# Mutating a minibinder against a Nostocales J domain-containing protein

Target sequence, a J domain-containing protein from Nostocales (possibly one domain of it): MKANMGSSSSQASQQQRSTQSNKVPNQPSAQTEKEKIQSAYTILGLQPGASQSEVKQAYRTLVKKWHPDLFMNNPQQQKQAQEKMRLINEAYALLDV

Starting binder, 82 residues: SLEEERRRRAVRMFKAMLRALLSQPNPSPEDFRRILDRVKGAGLIYEELEDIYYFTGARVYGNPELKRILARYWEEWKRVAQ

A model of the two together, with the target as the first chain:
């Protein structure tokens, strides 16, 4: 019997907007994209706006430091290196043209 | 020089081809090999081949099959580097 109470209005957009204002992952804004770009520079140890040459050099340095094959005899360190490499590769893919 | 300019254009072209392929949800390994074969035959110097290698590696790190293909081609590229 109350097949459909005013739950649409009780789930009203204002409460979802309020809750989702901190978590709206569907479509990144220009501000979110700027944050991704800034984080990518930080992950590579660079200042925002670093040159392509600096981006390439930083990436290669980090790959040499964290390549998982360097840690084959220590599974915990290898797992850590794999996680770091994932972040490093994502950062480089955003910044390298 | 004209040769340097030719090589720079080739590197840009290969990166564009790889970016387009690797942005697909299920990139064809055969299309991938075909592009990497063209890189091998393009008369590039070691530094240019290394640039393409790292560019590509960052984009295939989550794909074990493409990673294995790239690793094989990297050894072949090093043998033909100008």
């Amino acid at each position: 019997m109350k097949a459909n109470m005013g739950s649409s209005s009780s789930q009203a957009s204002q409460q979802q907007r309020s809750t989702q204002s901190n978590k709206v992952p569907n479509q990144p804004s220009a501000q979110t994209e700027k944050e991704k770009i800034q984080s990518a520079y930080t992950i590579l140890g660079l200042q925002p706006g670093a040159s392509q040459s600096e981006v390439k050099q930083a990436y290669r340095t980090l790959v040499k430091k964290w390549h998982p094959d360097l840690f084959m005899n220590n599974p915990q360190q290898q797992k850590q290196a794999q996680e770091k490499m994932r972040l490093i590769n994502e950062a480089y893919a955003l910044l390298d043209v | 020089s004209l040769e340097e300019e030719r090589r720079r254009r080739a590197v840009r072209m290969f990166k564009a081809m790889l970016r387009a392929l690797l942005s697909q949800p299920n990139p064809s390994p055969e299309d991938f090999r075909r592009i990497l074969d063209r890189v091998k035959g393009a008369g590039l110097i070691y530094e240019e081949l290394e640039d393409i290698y790292y560019f590509t590696g960052a984009r295939v790190y989550g794909n074990p099959e493409l990673k294995r293909i790239l690793a094989r081609y990297w050894e072949e590229w090093k043998r033909v580097a100008q």

The site is largely helical. The binder's third helix lies across it, with Glu50 and Asp51 at the target's basic Lys56 and Arg60, and Tyr54 against the target's Tyr59, Arg60 and Val63. Farther along, binder Ala58, Arg59 and loop residue Tyr61 meet the target stretch from Arg86 to Ala93.

Nothing here is measured: every structure and outcome is a computed prediction. Each round mutates the baseline, the best design so far, and is compared with it.

## The basic patch at target Lys56 and Arg60

Round 1 changes binder phenylalanine 14 to leucine and glutamate 50 to alanine. Phe14, in helix 1, has no lasting target contact, while Glu50 packs against target Arg60 and forms a salt bridge with it. The pair presumably makes the binder superior to the baseline, and both mutations are carried forward.

Leu14 stays off the target and Ala50 only grazes Arg60, but binder Glu47 now bridges to that arginine. A neighbouring acid can apparently take over the job, though neither mutation can be credited alone.

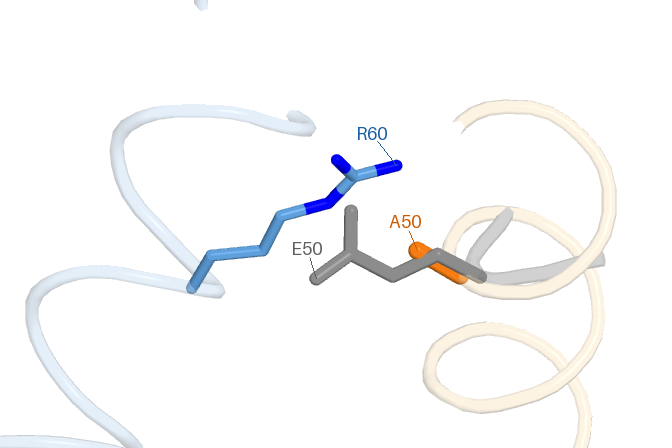
Glutamate 50 to alanine beside target Arg60, with the old side chain gray, the new one orange and the target blue. These views use one predicted model apiece and draw its polar contacts as dashes; only those that persist from model to model count as bonds in the text.

Round 2 changes binder alanine 50 to aspartate and aspartate 51 to glutamate. Ala50 brushes target Arg60, and Asp51 packs and pairs with target Lys56. The variant likely ranks far below the baseline as a binder.

No reliable pose emerges. Adding acid near a basic patch is evidently not enough: the longer Glu51 may misplace its charge, or Asp50 may crowd the nearby carboxylates.

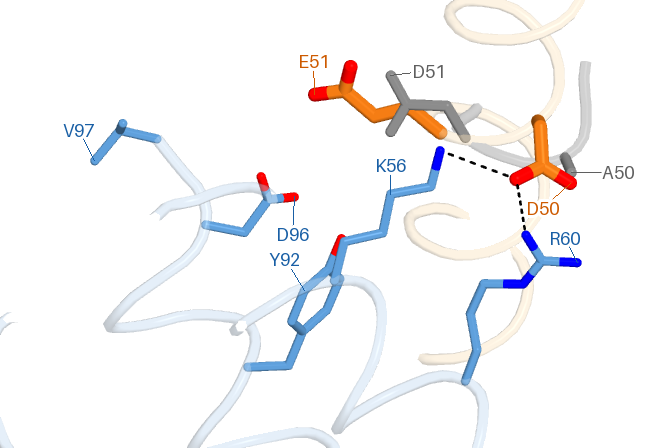
Alanine 50 to aspartate and aspartate 51 to glutamate, with target Lys56, Arg60 and Asp96.

## The surface around target Asn89, Tyr92 and Asp96

Round 3 changes binder alanine 58 to glutamine. The alanine's methyl group rests on target Asn89 and Tyr92. The computed call is that binding is sharply down.

The variant has no dependable placement on the target. The helix probably approaches too closely here to accommodate a long side chain.

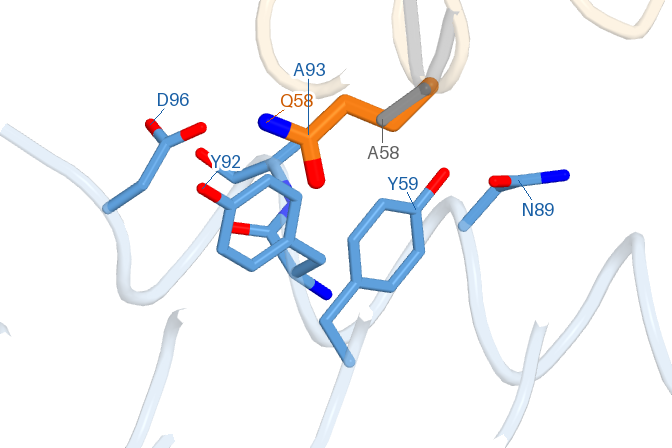
Alanine 58 to glutamine, laid onto the earlier pose near target Asn89 and Tyr92.

Round 4 changes binder arginine 19 to valine and arginine 59 to glutamate. Arg19, in helix 1, skims target Asp96 and Val97. Arg59 packs on target Ala93, hydrogen-bonds to its backbone and forms a salt bridge with Asp96. The pair is predicted to reduce affinity greatly.

The binding geometry becomes uncertain. Two positive charges leave the target's acidic C-terminal end and a negative one arrives, so repulsion is a plausible cause.

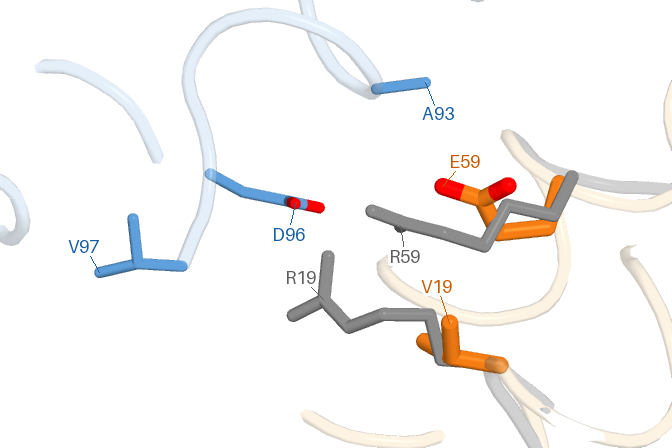
Arginine 19 to valine and arginine 59 to glutamate, laid onto the earlier pose by target Ala93, Asp96 and Val97.

Round 5 changes binder alanine 58 to serine and arginine 59 to lysine, altering the contacts with target Asn89 and Tyr92 and with Ala93 and Asp96, respectively. This variant is likely to bind much less avidly than the baseline.

It finds no convincing pose, although both mutations are conservative. Serine brings a hydroxyl into a close packing contact, and lysine keeps the charge but lacks arginine's spread of hydrogen-bond donors. Either could be responsible.

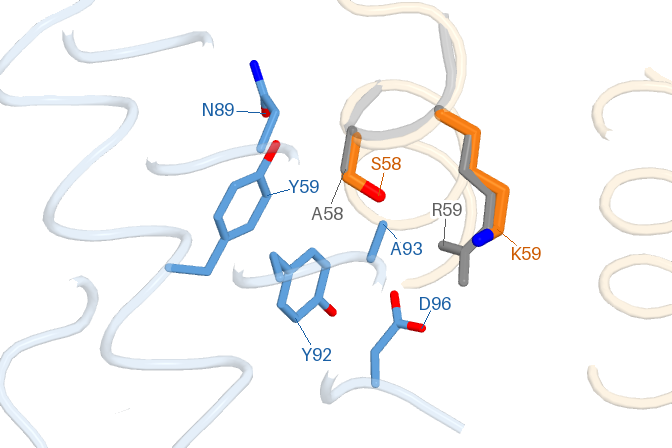
Alanine 58 to serine and arginine 59 to lysine, laid onto the earlier pose near target Asn89, Tyr92, Ala93 and Asp96.

Round 6 changes binder alanine 58, still against target Asn89 and Tyr92, to valine. The flag is a possible large affinity loss.

The complex cannot be modelled with confidence. Valine is nonpolar like alanine, so its branched bulk, or its weaker preference for helices, is the likelier problem.

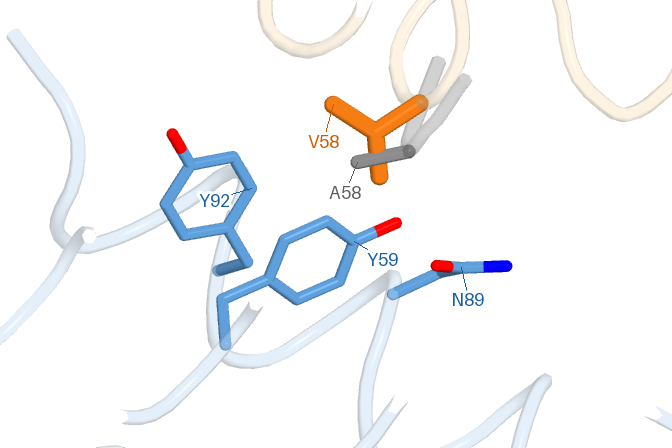
Alanine 58 to valine, with target Tyr59, Asn89 and Tyr92.

## The middle of helix 3 and the loop beyond it

Round 7 changes binder tyrosine 54 to leucine and phenylalanine 55 to histidine. Tyr54 lies on target Tyr59, Arg60 and Val63, and Phe55 on target Asp96. In terms of binding, the pair presumably improves on the baseline, and both mutations are kept.

Leu54 packs on target Lys56, Tyr59 and Arg60, while His55 hydrogen-bonds to Asp96. Binder Lys15 moves away from the like-charged Lys56 and pairs with Asp96, Arg59 bonds to the Asp96 backbone, and Arg19 settles on Val97. The bridge from Glu47 to target Arg60 is lost. A hydrogen-bond donor plausibly suits an aspartate better than a phenyl ring does, but the two mutations are not tested separately.

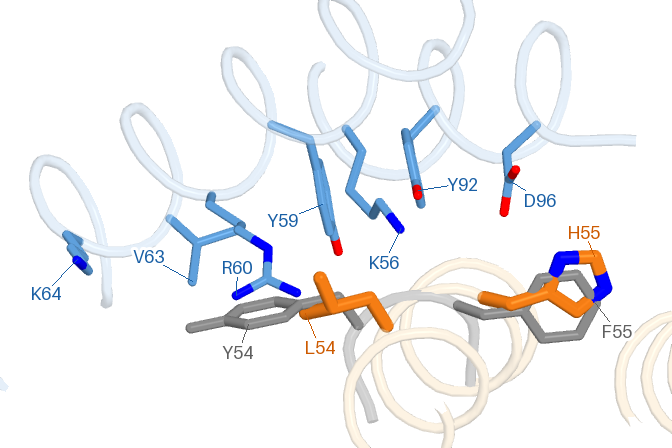
Tyrosine 54 to leucine and phenylalanine 55 to histidine, with target Lys56, Tyr59, Arg60 and Asp96.

Round 8 changes binder tyrosine 61 to serine. This loop tyrosine covers target Met85, Arg86 and Asn89. With serine, the binder is expected to rank far below the baseline.

No trustworthy pose remains. Serine retains a hydroxyl but cannot span that surface, which suggests that the ring's broad packing matters.

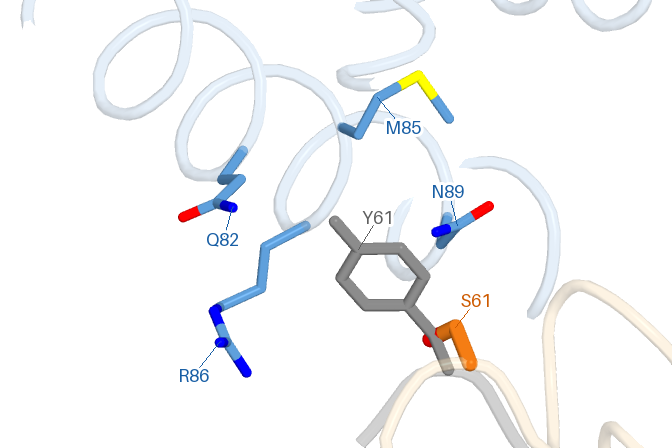
Tyrosine 61 to serine, with target Met85, Arg86 and Asn89.

Round 9 changes binder arginine 19 to lysine, histidine 55 to aspartate and tyrosine 61 to tryptophan. Arg19 touches target Val97, His55 bonds to Asp96, and Tyr61 packs on Met85, Arg86 and Asn89. The predicted call is that binding drops steeply.

The binder's position is unresolved. Asp55 would face another aspartate, an obvious suspect, though the larger ring or the lysine may also contribute.

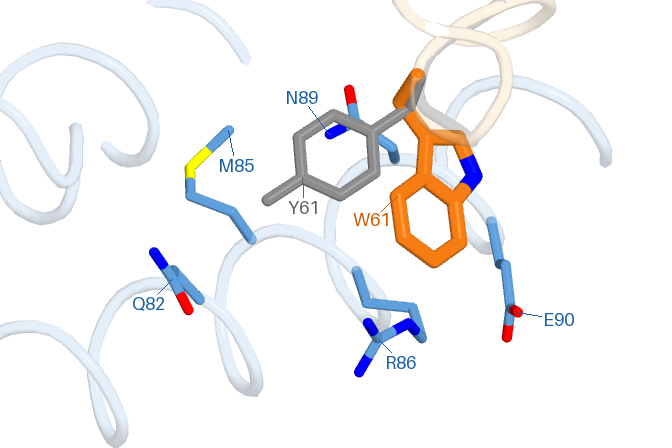
Tyrosine 61 to tryptophan, laid onto the earlier pose by target Met85, Arg86 and Asn89.

Round 10 changes binder alanine 50 to methionine and aspartate 51 to tyrosine. Ala50 hardly reaches target Arg60, while Asp51 pairs with Lys56 and sits near the like-charged Asp96. The mutations are predicted to weaken affinity substantially.

No clear docking arrangement appears. Losing the salt bridge and adding bulk probably outweigh any relief from repulsion.

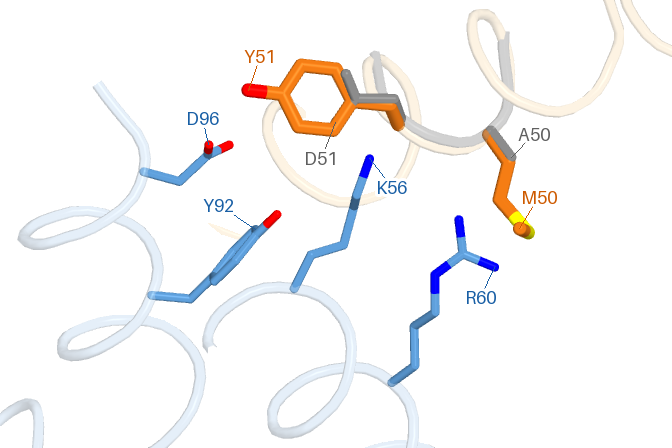
Alanine 50 to methionine and aspartate 51 to tyrosine, laid onto the earlier pose near target Lys56, Arg60 and Asp96.

Round 11 changes binder arginine 59 to valine and tyrosine 61 to phenylalanine. Arg59 bonds to the backbone of target Ala93 and Asp96, and Tyr61 lies over Met85, Arg86 and Asn89. The variant is likely to bind far more weakly than the baseline.

Its pose is unreliable. Valine cannot replace arginine's side-chain hydrogen bonds, which may be explanation enough, so the value of the tyrosine hydroxyl stays unknown.

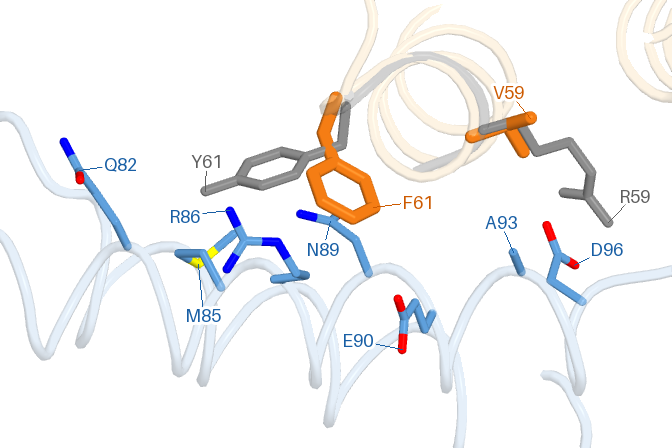
Arginine 59 to valine and tyrosine 61 to phenylalanine, laid onto the earlier pose near target Arg86, Asn89, Ala93 and Asp96.

Round 12 changes binder alanine 58 to phenylalanine and tyrosine 61 to arginine. Both old residues touch target Asn89, with Ala58 also on Tyr92 and Tyr61 on Met85 and Arg86. The pair is flagged for a possible major loss of affinity.

The model settles on no credible complex. Phenylalanine probably overfills the space at 58, and Arg61 would bring positive charge beside target Arg86.

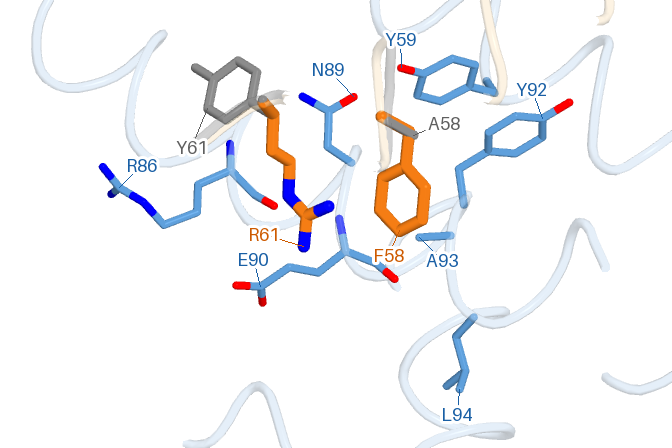
Alanine 58 to phenylalanine and tyrosine 61 to arginine, laid onto the earlier pose near target Arg86, Asn89 and Tyr92.

## Helix 2 and the face around target Arg60 and His67

Round 13 changes binder arginine 34 to alanine, at a helix 2 position with no persistent target contact. As a binder, the variant is presumably on par with the baseline, which stays unchanged.

The pose shifts, but Ala34 is also clear of the target, consistent with a side chain that contributes little to binding.

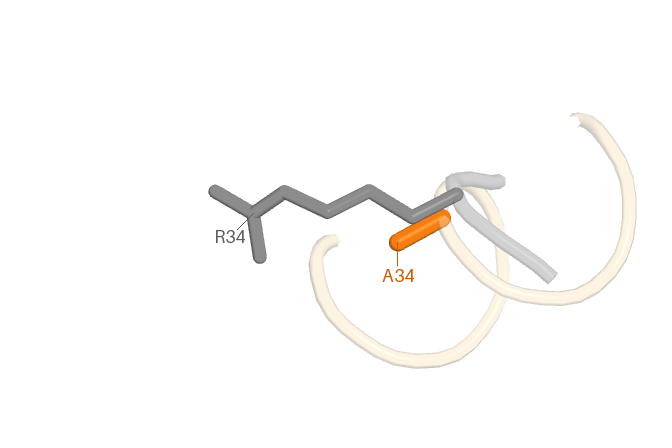
Arginine 34 to alanine, with no target residue near enough to draw.

Round 14 changes binder leucine 54, which packs on target Lys56, Tyr59 and Arg60, to methionine. The variant likely ranks above the baseline as a binder and replaces it.

Met54 keeps Tyr59 and Arg60 but releases Lys56, and binder Lys15 again lies near that like charge. These contacts do not explain the gain, though a flexible, unbranched side chain may fit more comfortably.

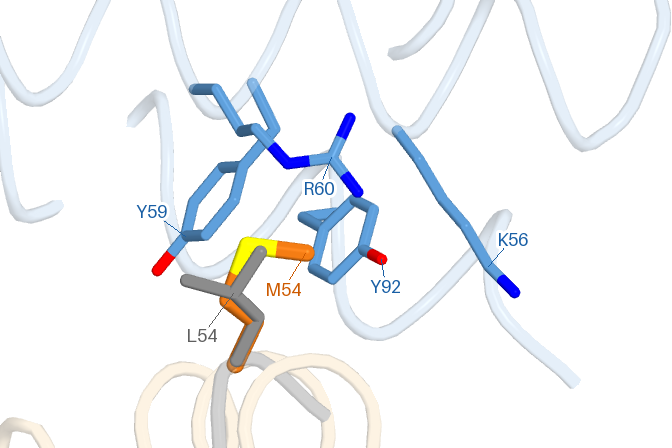
Leucine 54 to methionine, with target Lys56, Tyr59 and Arg60.

Round 15 changes binder glutamate 48 to asparagine and methionine 54 to tyrosine. Glu48, in helix 3, has no regular target contact, and Met54 rests on target Tyr59 and Arg60. The modelled call is that binding is far down.

Asn48 makes no steady contact and Tyr54 keeps the same partners, but the pose shifts and binder His55 loses a hydrogen bond to the backbone of target Asp96. That seems little for so large a drop. Asparagine might also weaken the helix, and the cause remains unclear.

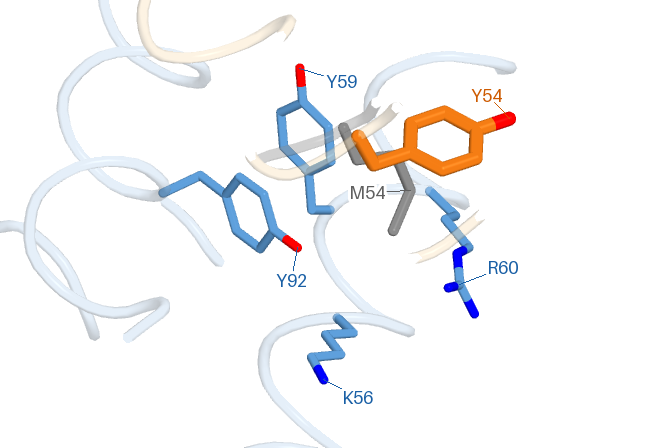
Methionine 54 to tyrosine, with target Lys56, Tyr59 and Arg60.

Round 16 changes binder leucine 2 to methionine, methionine 54 to tyrosine and glycine 57 to leucine. Leu2 is off the interface, Met54 packs on target Tyr59 and Arg60, and Gly57 just brushes Asn89. Together the mutations are predicted to enhance affinity, and all three enter the baseline.

The binder takes a shifted pose. Leu57 packs on target Val63 and His67 and makes a backbone hydrogen bond with His67, while Tyr54 lies on target Arg60 and Lys64. Met2 remains uninvolved. Binder Glu47 regains its salt bridge to Arg60 and adds a backbone hydrogen bond, and Asp51 packs on Lys56. In exchange, His55 lets go of target Asp96, and Arg19 of Val97.

Leucine plausibly supplies nonpolar packing and helix stability that glycine cannot, although it is never tested alone. Tyr54 appears in both this round and the previous one, so its worth seems to depend on the accompanying mutations.

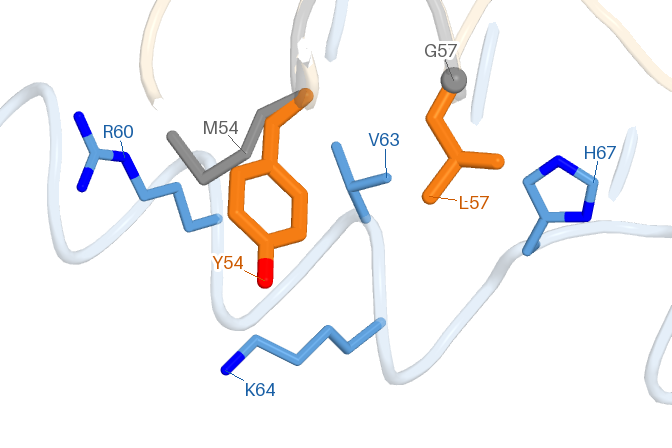
Methionine 54 to tyrosine and glycine 57 to leucine, with the old binder laid onto the new pose by target Arg60, Val63, Lys64 and His67.

Round 17 changes binder lysine 67 to threonine. This helix 4 lysine packs on target His67 and forms a salt bridge with Asp69. The variant is likely to bind about as well as the baseline, and is not adopted.

Thr67 has no stable target contact, and the pose moves. Binder Arg19 returns to target Val97, His55 to Asp96 and Tyr54 to Tyr59. Meanwhile Tyr54 leaves Lys64, Asp51 loses a hydrogen bond to Tyr92, and Glu47 loses its backbone bond with Arg60. The gains and losses may roughly cancel.

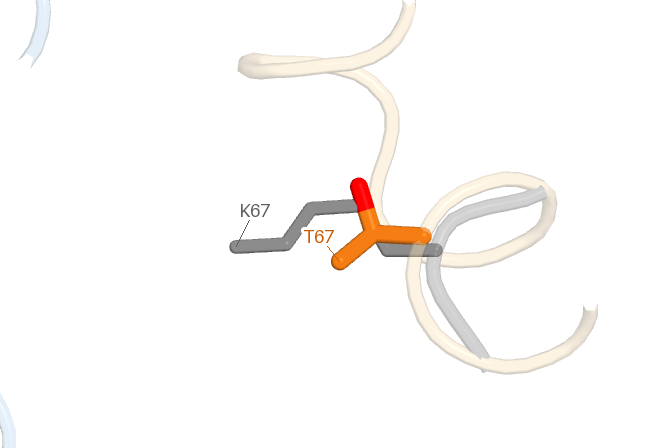
Lysine 67 to threonine, with the old binder laid onto the new pose and no target residue close enough to draw.

## What the target asks of a binder

The best design overall comes from round 16: SMEEERRRRAVRMLKAMLRALLSQPNPSPEDFRRILDRVKGAGLIYEELADIYYHTLARVYGNPELKRILARYWEEWKRVAQ

It differs from the start at Met2, Leu14, Ala50, His55 and Leu57, with position 54 back at tyrosine. It is predicted to bind far better than the starting binder, and its modelled interface is confident.

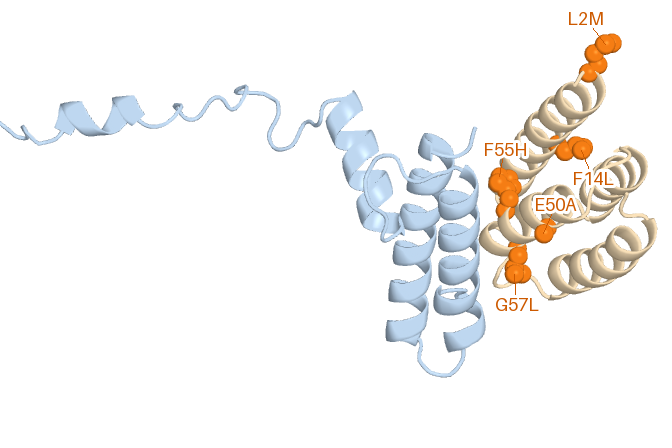
The final complex, with the target pale blue, the binder pale orange and side chains that differ from the start as orange spheres.

The predictions favor a helix that brings acids to the target's basic patch: binder Glu47 for Arg60, and Asp51 for Lys56 and Tyr92, with a small residue at 50. Position 54 takes a sizeable side chain that packs along Arg60, with the best choice depending on context. Binder Leu57 covers target Val63 and His67.

They also favor alanine at binder position 58, arginine at 59 and tyrosine at 61, although all substitutions there precede the final pose. In that pose, Ala58 packs on target Val63 and Met85, Arg59 bonds to target Tyr59 and packs on Asn89, and Tyr61 rests on Pro68 and Gln82. Binder Val60 and Gly62 add backbone hydrogen bonds with target His67 and Asp69. At the edges, binder Lys15 pairs with target Asp96 and Lys67 with Asp69, though Lys67 appears dispensable.

The predictions argue against enlarging Ala58, shrinking Tyr61, replacing Arg59 or Asp51 even conservatively, and placing further acids opposite target Asp96. The warnings about Ala58 and Tyr61 rest on single mutations, while the others are inferred from combined changes.